Scientist: The target is a calcium binding protein from Burkholderiaceae.

Target sequence: MAKPRIDAKREHRIEMEVVVDAYTEEERAMSWYCYLEEQLSFPFEAGIRQAMASSPLHPGEHVSVTGLAHEDLCRVGIFVWARWGQRDVVAPLAQIVPVNSDKPTRLAVADWHYWHDQGYAF

Starting minibinder: MSWEEVMRKARDVEGQIAEVRFLLSQGGGDRAEALEAQLEILEITLRWLRRELMRMRREERREEAS

Backbone model:
């Protein structure tokens, strides 16, 4: 796996706007959940950027992301509900790439991708 | 979410759990760890959906009693 690049501006913004008062993994997970719930406009169309063990979705698939999944999953990661053909599935946000979504949605998803790709803990 | 949406999601998740459990009963092969990871997520999700249905039923009863 390639070493992720540091994005100092993004890290500063996340530290000051997303996780600023979160001192535990649980608090940090809830801060991310609240931030994403506020910024993401559902539904949005999306592709899949990589396969992940926790999900049946693979690159080449297209879904409609219909909501943030329930917070009970925050201990495992940030998940979304996705409409995949005629079936609702739960998928990690880390594999979801918005298509033609609004700017707050694109930015917030990119923030989470950055955090996840750096290997940071909640 | 509406009652109908939560019920649909629960049916879909139940189906996915059955599919994953069947594959694991066949040994899972090289995919066993991935299938176990998927099963964990699905089981947490189903539990939440069932709690949500119970919450909605309780709310409906209060509205009928008022």
């Amino acid at each position: 796996m390639a070493k992720p690049r540091i994005d100092a501006k993004r890290e500063h913004r996340i530290e000051m706007e997303v996780v600023v008062d979160a001192y535990t993994e649980e608090e940090r997970a809830m801060s991310w959940y609240c931030y994403l719930e506020e910024q993401l406009s559902f539904p949005f169309e999306a592709g899949i950027r990589q396969a992940m063990a926790s999900s049946p979705l693979h690159p080449g698939e297209h879904v409609s992301v219909t909501g943030l999944a329930h917070e009970d999953l925050c201990r495992v990661g940030i998940f979304v509900w996705a409409r995949w053909g005629q079936r609702d599935v739960v998928a990690p946000l880390a594999q979801i790439v918005p298509v033609n979504s609004d700017k707050p949605t694109r930015l917030a998803v990119a923030d989470w991708h950055y955090w996840h790709d750096q290997g940071y803990a909640f | 979410m509406s009652w109908e949406e939560v019920m649909r999601k629960a049916r879909d998740v139940e189906g996915q759990i059955a599919e994953v459990r069947f594959l694991l009963s066949q040994g899972g092969g090289d995919r066993a760890e991935a299938l176990e990871a998927q099963l964990e997520i699905l089981e947490i999700t189903l539990r939440w959906l069932r709690r949500e249905l119970m919450r909605m039923r309780r709310e409906e009863r209060r509205e009928e009693a008022s």

Colleague: All structures and binding effects here are model predictions, so experiments might show something different.

Scientist: The binder's Arg51, on helix 2, forms a salt bridge with target Asp72. Would p.Arg51His give a stronger or weaker binder?

Colleague: Much weaker, by prediction. No reliable bound arrangement emerges. Histidine is shorter and mostly uncharged, so it probably cannot replace that bridge.

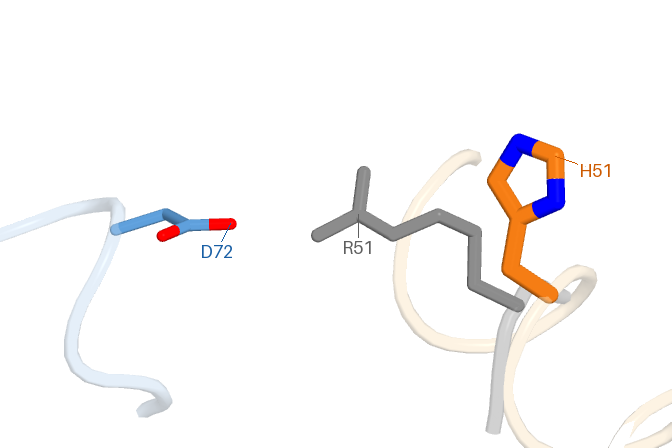
The p.Arg51His swap, with the old side chain gray, the new one orange and target Asp72 blue. Only one of the repeated predictions is pictured each time, with dashes for its possible hydrogen bonds; some don't hold up in repeat predictions, and the text doesn't count them.

Scientist: On binder helix 1, Lys9 rests against target Trp81 and forms a salt bridge with target Asp88. After p.Lys9Gln, does it bind more or less avidly?

Colleague: Far less avidly, the prediction suggests. The binder's placement becomes uncertain, plausibly because neutral glutamine gives up the charge pairing.

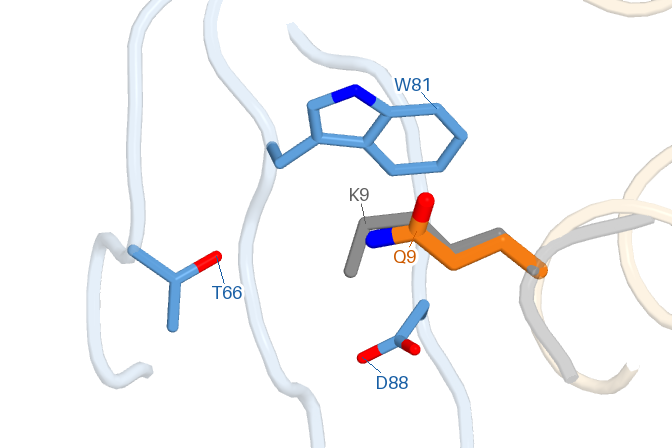
The p.Lys9Gln swap with target Thr66, Trp81 and Asp88.

Scientist: Binder Ile44, on helix 2, lies against target Asp72 and Leu73. Would binding suffer with p.Ile44Trp?

Colleague: Yes, predicted binding suffers. There is no dependable complex to inspect, but the large indole ring may not fit.

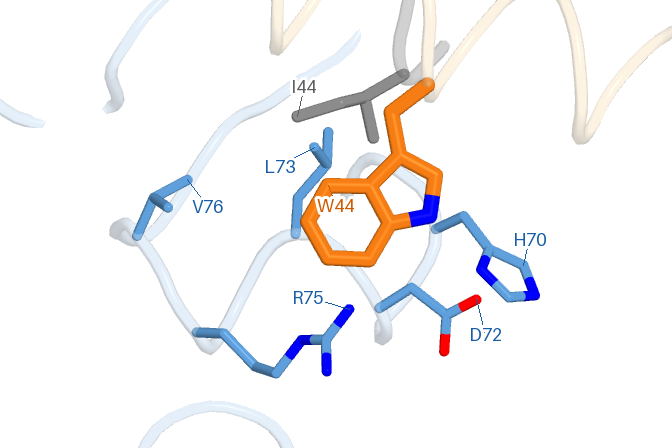
The p.Ile44Trp swap with target His70, Asp72, Leu73 and Val76.

Scientist: One turn along, binder Trp48 leans on target His70. Would p.Trp48Ser make the binder better?

Colleague: Probably not; it is predicted to be far worse, with no convincing docking. Little serine presumably cannot supply the ring's broad contact surface.

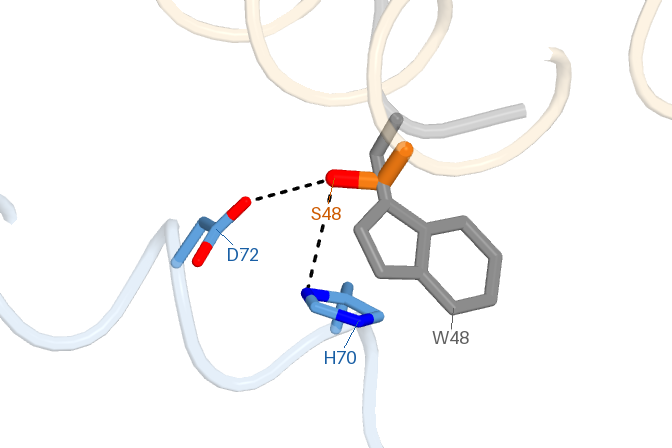
The p.Trp48Ser swap with target His70 and Asp72.

Scientist: Back at binder Arg51, the partner of target Asp72, what does p.Arg51Glu do to the strength of the complex?

Colleague: It greatly weakens the modelled complex and leaves its geometry unresolved. Glutamate would put negative charge beside negative charge. Together with histidine, it suggests this position needs a positive side chain.

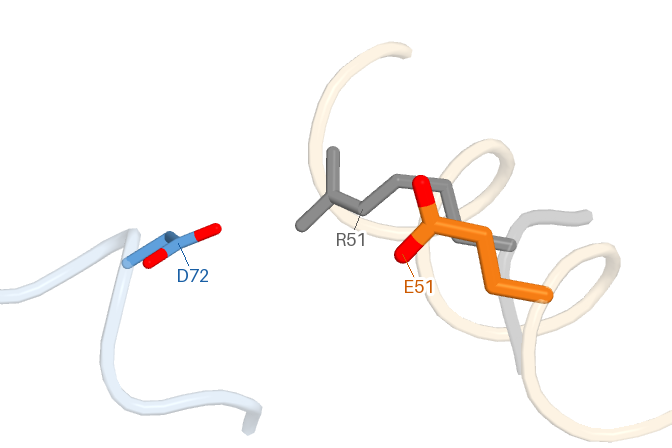
The p.Arg51Glu swap with target Asp72.

Scientist: Glu64, in a loop near the binder's end, has no lasting target contact. Does p.Glu64Pro make the binder stick better?

Colleague: Yes, it improves predicted binding. Proline makes no lasting contact either, so the contacts don't explain the gain. This variant becomes the template, the best design so far, on which swaps are made.

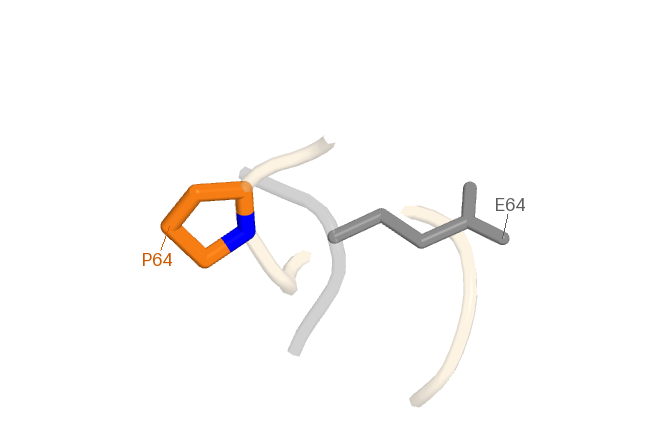
The p.Glu64Pro swap, with no target residue near enough to draw.

Scientist: Binder Gly15, in helix 1, has no regular partner on the target. Would p.Gly15Glu give a stronger or weaker binder?

Colleague: Stronger, as modelled, and the swap joins the template. Glu15 forms a salt bridge with target Arg87, while binder Gln38 gains a hydrogen bond to the backbone of target Ala53. The added charge may help, and replacing flexible glycine may steady the helix.

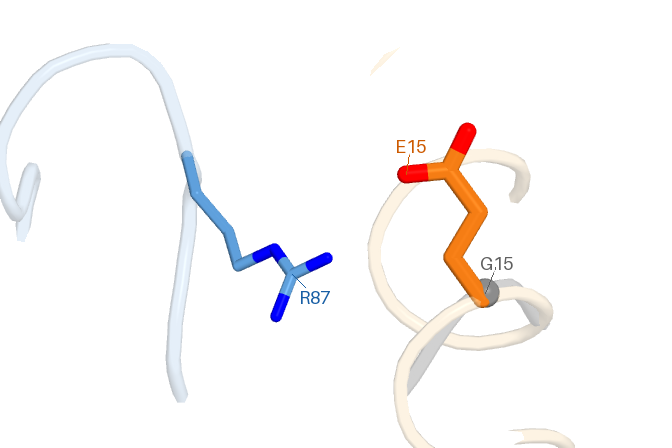
The p.Gly15Glu swap with target Arg87.

Scientist: With p.Glu15Asp shortening the side chain that bridges to target Arg87, does the binder hold more or less avidly?

Colleague: Apparently neither; predicted binding looks unchanged, and the template keeps Glu15. Aspartate only grazes target Arg87, and binder Gln38 trades its new hydrogen bond for contact with target Pro56. Nearby negative charge, or simply replacing glycine, may therefore matter more than the bridge itself.

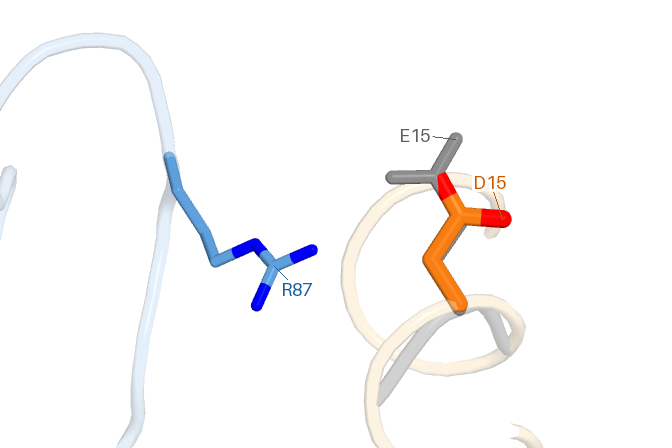
The p.Glu15Asp swap with target Arg87.

Scientist: Binder Lys9 touches target Trp81 and pairs with target Asp88. Would binding suffer with p.Lys9Asp?

Colleague: Yes, predicted binding suffers badly, and the binder cannot be placed with confidence. Aspartate likely turns attraction to target Asp88 into repulsion.

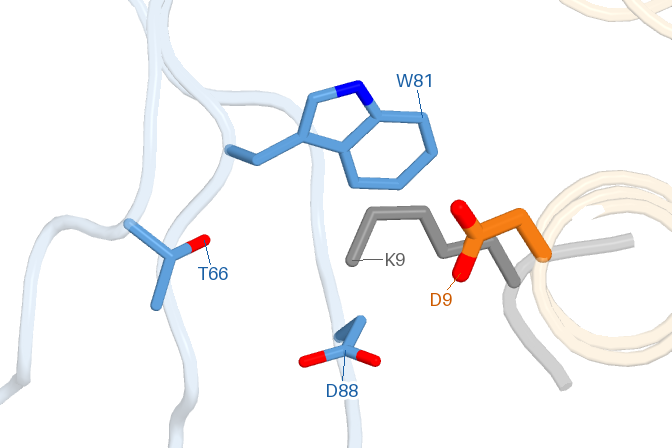
The p.Lys9Asp swap with target Thr66, Trp81 and Asp88.

Scientist: In this template, binder Ile44 sits against target Leu73. Would p.Ile44Leu make the binder better?

Colleague: Probably not; the prediction looks unchanged, so isoleucine stays. Leucine keeps that contact, although binder Thr45 loses its hydrogen bond to target His70. A similarly sized aliphatic group seems acceptable.

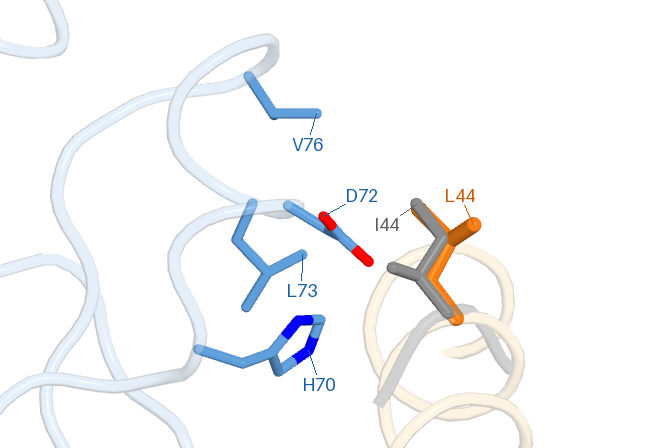
The p.Ile44Leu swap with target His70, Asp72, Leu73 and Val76.

Scientist: Binder Gln38, on helix 2, meets a target loop, hydrogen bonding to the Ala53 backbone and lying along Ser54 and Ser55. What does p.Gln38Val do to the complex?

Colleague: It weakens it sharply, by prediction. Valine touches only target Ser54. On helix 1, binder Asp12 loses its bridge to target Arg83, and binder Glu15 and Gln16 lose their hold on target Arg87. A short, nonpolar side chain probably cannot anchor the loop, letting the binder shift.

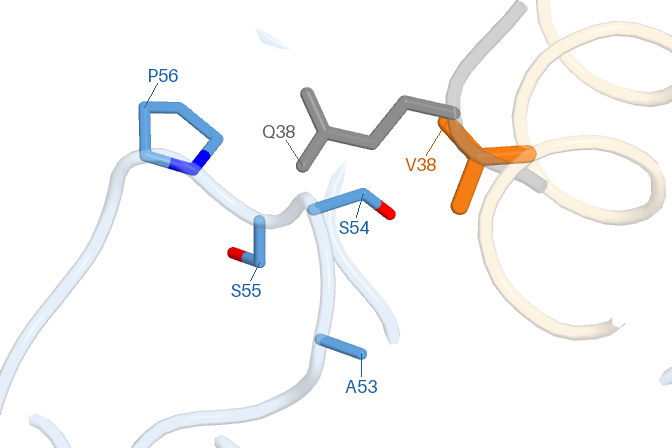
The p.Gln38Val swap with target Ala53, Ser54, Ser55 and Pro56.

Scientist: Besides that bridge to target Arg83, binder Asp12 touches target Arg87 and hydrogen bonds to the backbone of target Asp88, despite their like charges. Does p.Asp12Gln make the binder stick better?

Colleague: No, computed binding is far worse. Glutamine keeps the backbone bond and rests on target Asp88, but the bridge disappears, as do binder Glu15's bridge and binder Gln38's hydrogen bond. Attraction to target Arg83 seems to outweigh any repulsion.

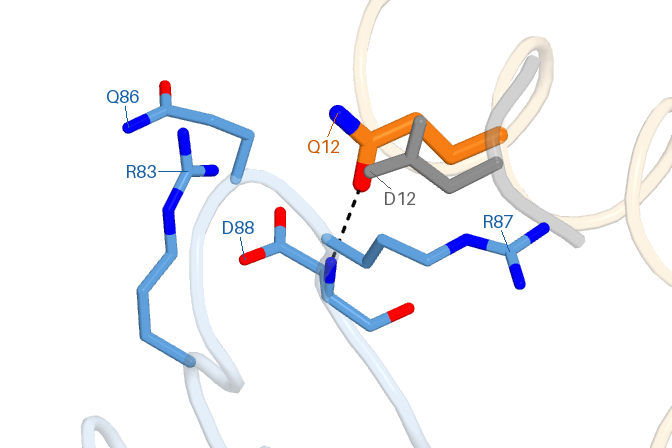
The p.Asp12Gln swap with target Arg83, Arg87 and Asp88.

Scientist: Returning to binder Ile44, against target Leu73, would p.Ile44Tyr give a stronger or weaker binder?

Colleague: Much weaker, as modelled. Tyrosine still meets target Leu73. Binder Thr45 loses its hydrogen bond, but that also happens with leucine, so the contacts don't explain the drop. Given the tryptophan result, aromatic bulk is a plausible cause.

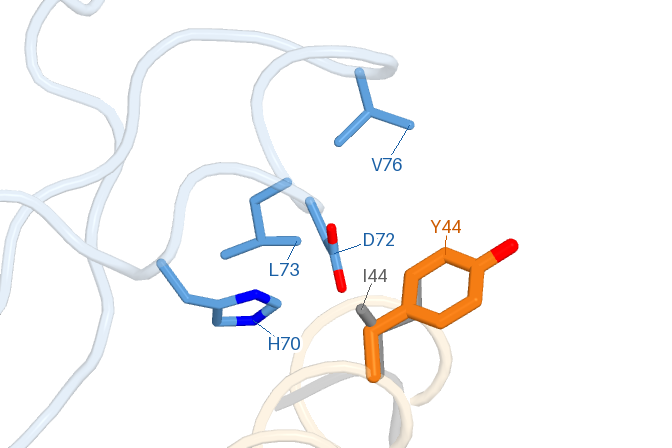
The p.Ile44Tyr swap with target His70, Asp72, Leu73 and Val76.

Scientist: Binder Asp12 links target Arg83 and the target's Asp88 backbone. After p.Asp12His, is binding more or less avid?

Colleague: Far less avid, the prediction indicates, with no trustworthy bound structure. Like glutamine, histidine lacks the negative charge that this spot appears to need.

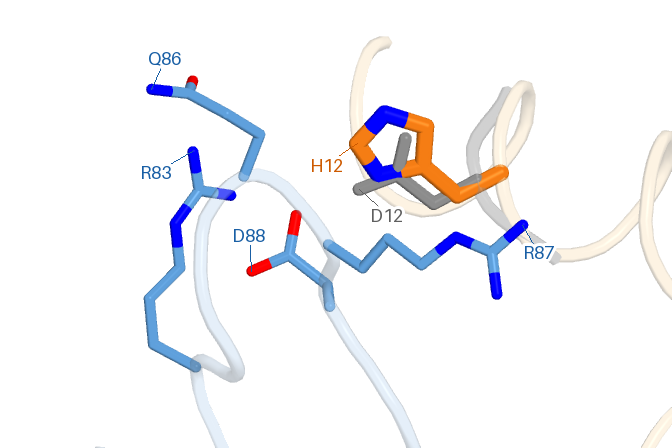
The p.Asp12His swap with target Arg83, Arg87 and Asp88.

Scientist: Binder Gln16, on helix 1, lies against target Arg87 and also hydrogen bonds to the target's Asp88 backbone. Would binding suffer with p.Gln16Leu?

Colleague: Yes, it is expected to suffer. Leucine contacts target Arg87 and Val89, but the hydrogen bond goes, along with binder Asp12's salt bridge. Extra hydrophobic contact apparently cannot repay those polar losses.

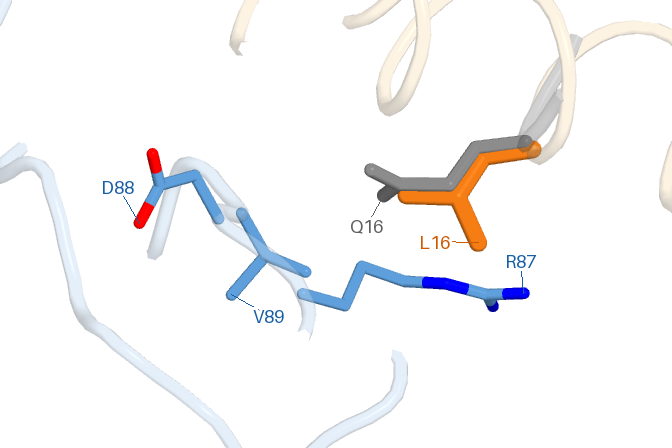
The p.Gln16Leu swap with target Arg87, Asp88 and Val89.

Scientist: Binder Ala34, on helix 2, touches target Ala53. Would p.Ala34Thr make the binder better?

Colleague: Probably not; modelled binding is about the same, and alanine stays. Threonine keeps the contact, while binder Gln38 exchanges its hydrogen bond for contact with target Pro56. The larger side chain seems to find nothing new to hold.

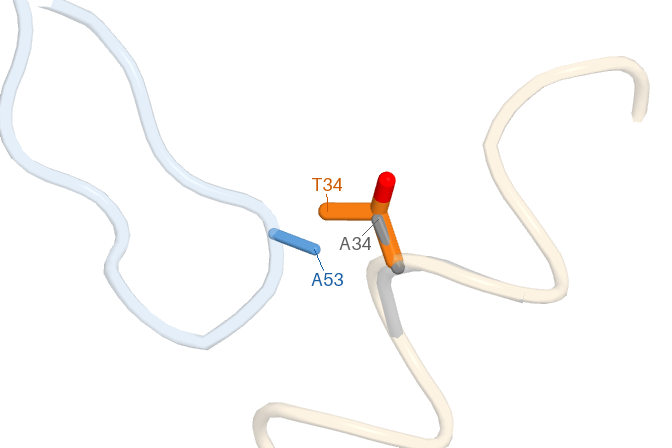
The p.Ala34Thr swap with target Ala53.

Scientist: At binder Lys9, which rests on target Trp81 and bridges to target Asp88, what does p.Lys9His do to the complex?

Colleague: It weakens the predicted complex greatly. Histidine touches both residues, but a hydrogen bond replaces the salt bridge. Binder Gln38 also slips toward target Pro56, losing its hydrogen bond and its contact with target Ser55. As with glutamine and aspartate, missing positive charge is the likely problem.

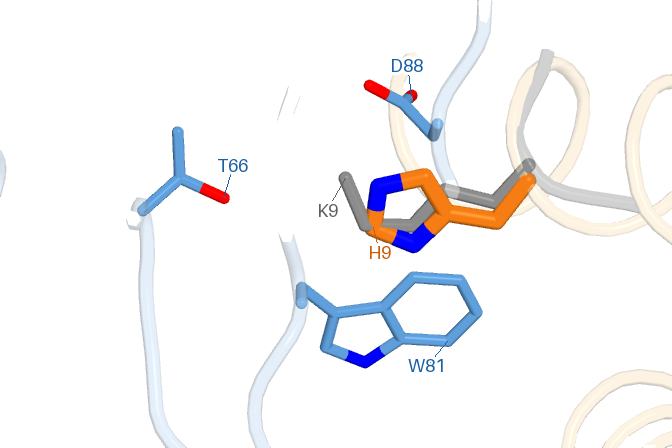
The p.Lys9His swap with target Thr66, Trp81 and Asp88.

Scientist: Binder Ala37, on helix 2, touches target Ala53. Does p.Ala37Leu make the binder stick better?

Colleague: Yes, computed binding improves, and the swap enters the template. Leucine reaches both target Ala53 and Ser54. Binder Gln38 adds a hydrogen bond to the backbone of target Ser55, and binder Ile41 gains contact with target Ser54. Leucine probably fills spare room and seats the helix against the loop.

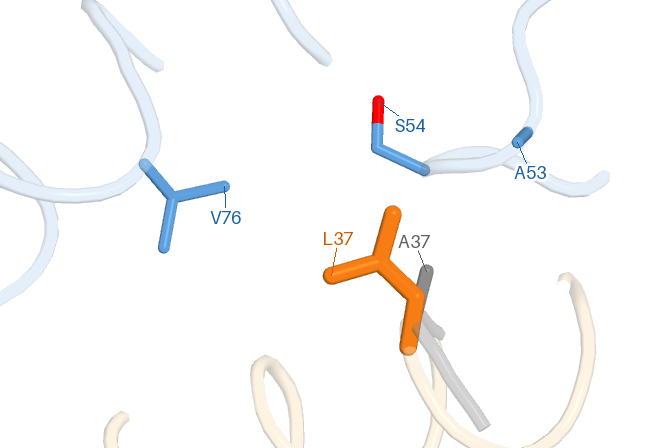
The p.Ala37Leu swap with target Ala53, Ser54 and Val76.

Scientist: Binder Ala32, also on helix 2, makes no sustained target contact. Would p.Ala32Arg give a stronger or weaker binder?

Colleague: Neither; predicted binding is comparable, so the template stands. Arginine finds no steady partner either, presumably because it lies away from the interface.

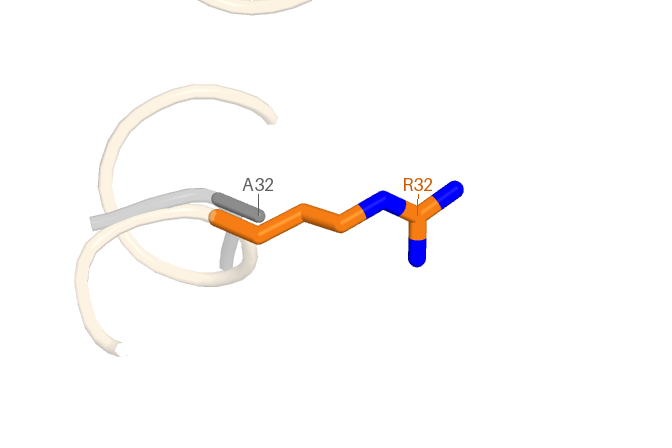
The p.Ala32Arg swap, with no target residue near enough to draw.

Scientist: Which design comes out best overall?

Colleague: The one carrying p.Glu64Pro, p.Gly15Glu and p.Ala37Leu. It is predicted to be far better than the start, with a confidently modelled interface.

Its sequence: MSWEEVMRKARDVEEQIAEVRFLLSQGGGDRAEALELQLEILEITLRWLRRELMRMRREERREPAS

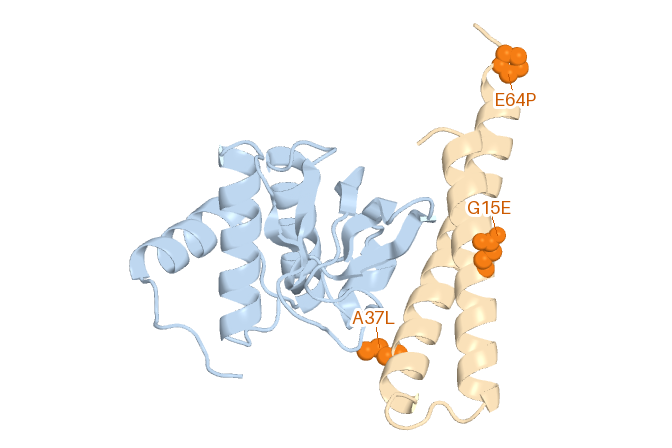
The final complex, with the target pale blue, the binder pale orange and side chains that differ from the start as orange spheres.

Scientist: What does this target want from a binder?

Colleague: Along the target's strands, the predictions favor complementary charges: binder Lys9 facing target Asp88, binder Asp12 facing target Arg83, and an acidic residue over glycine at binder position 15, near target Arg87. They likewise favor positive binder Arg51 opposite target Asp72, and glutamines at binder positions 16 and 38 to hydrogen bond with target backbone.

For packing, they favor leucine at binder position 37 against the target's Ala53 loop, isoleucine or leucine at 44 against target Leu73, and tryptophan at 48 against target His70. Binder positions 32 and 34 tolerate the swaps tried without benefit. The predictions argue against neutralizing or reversing the charges at binder positions 9 and 51, neutralizing 12, making 16 or 38 hydrophobic, putting large aromatics at 44, or shrinking 48 to serine.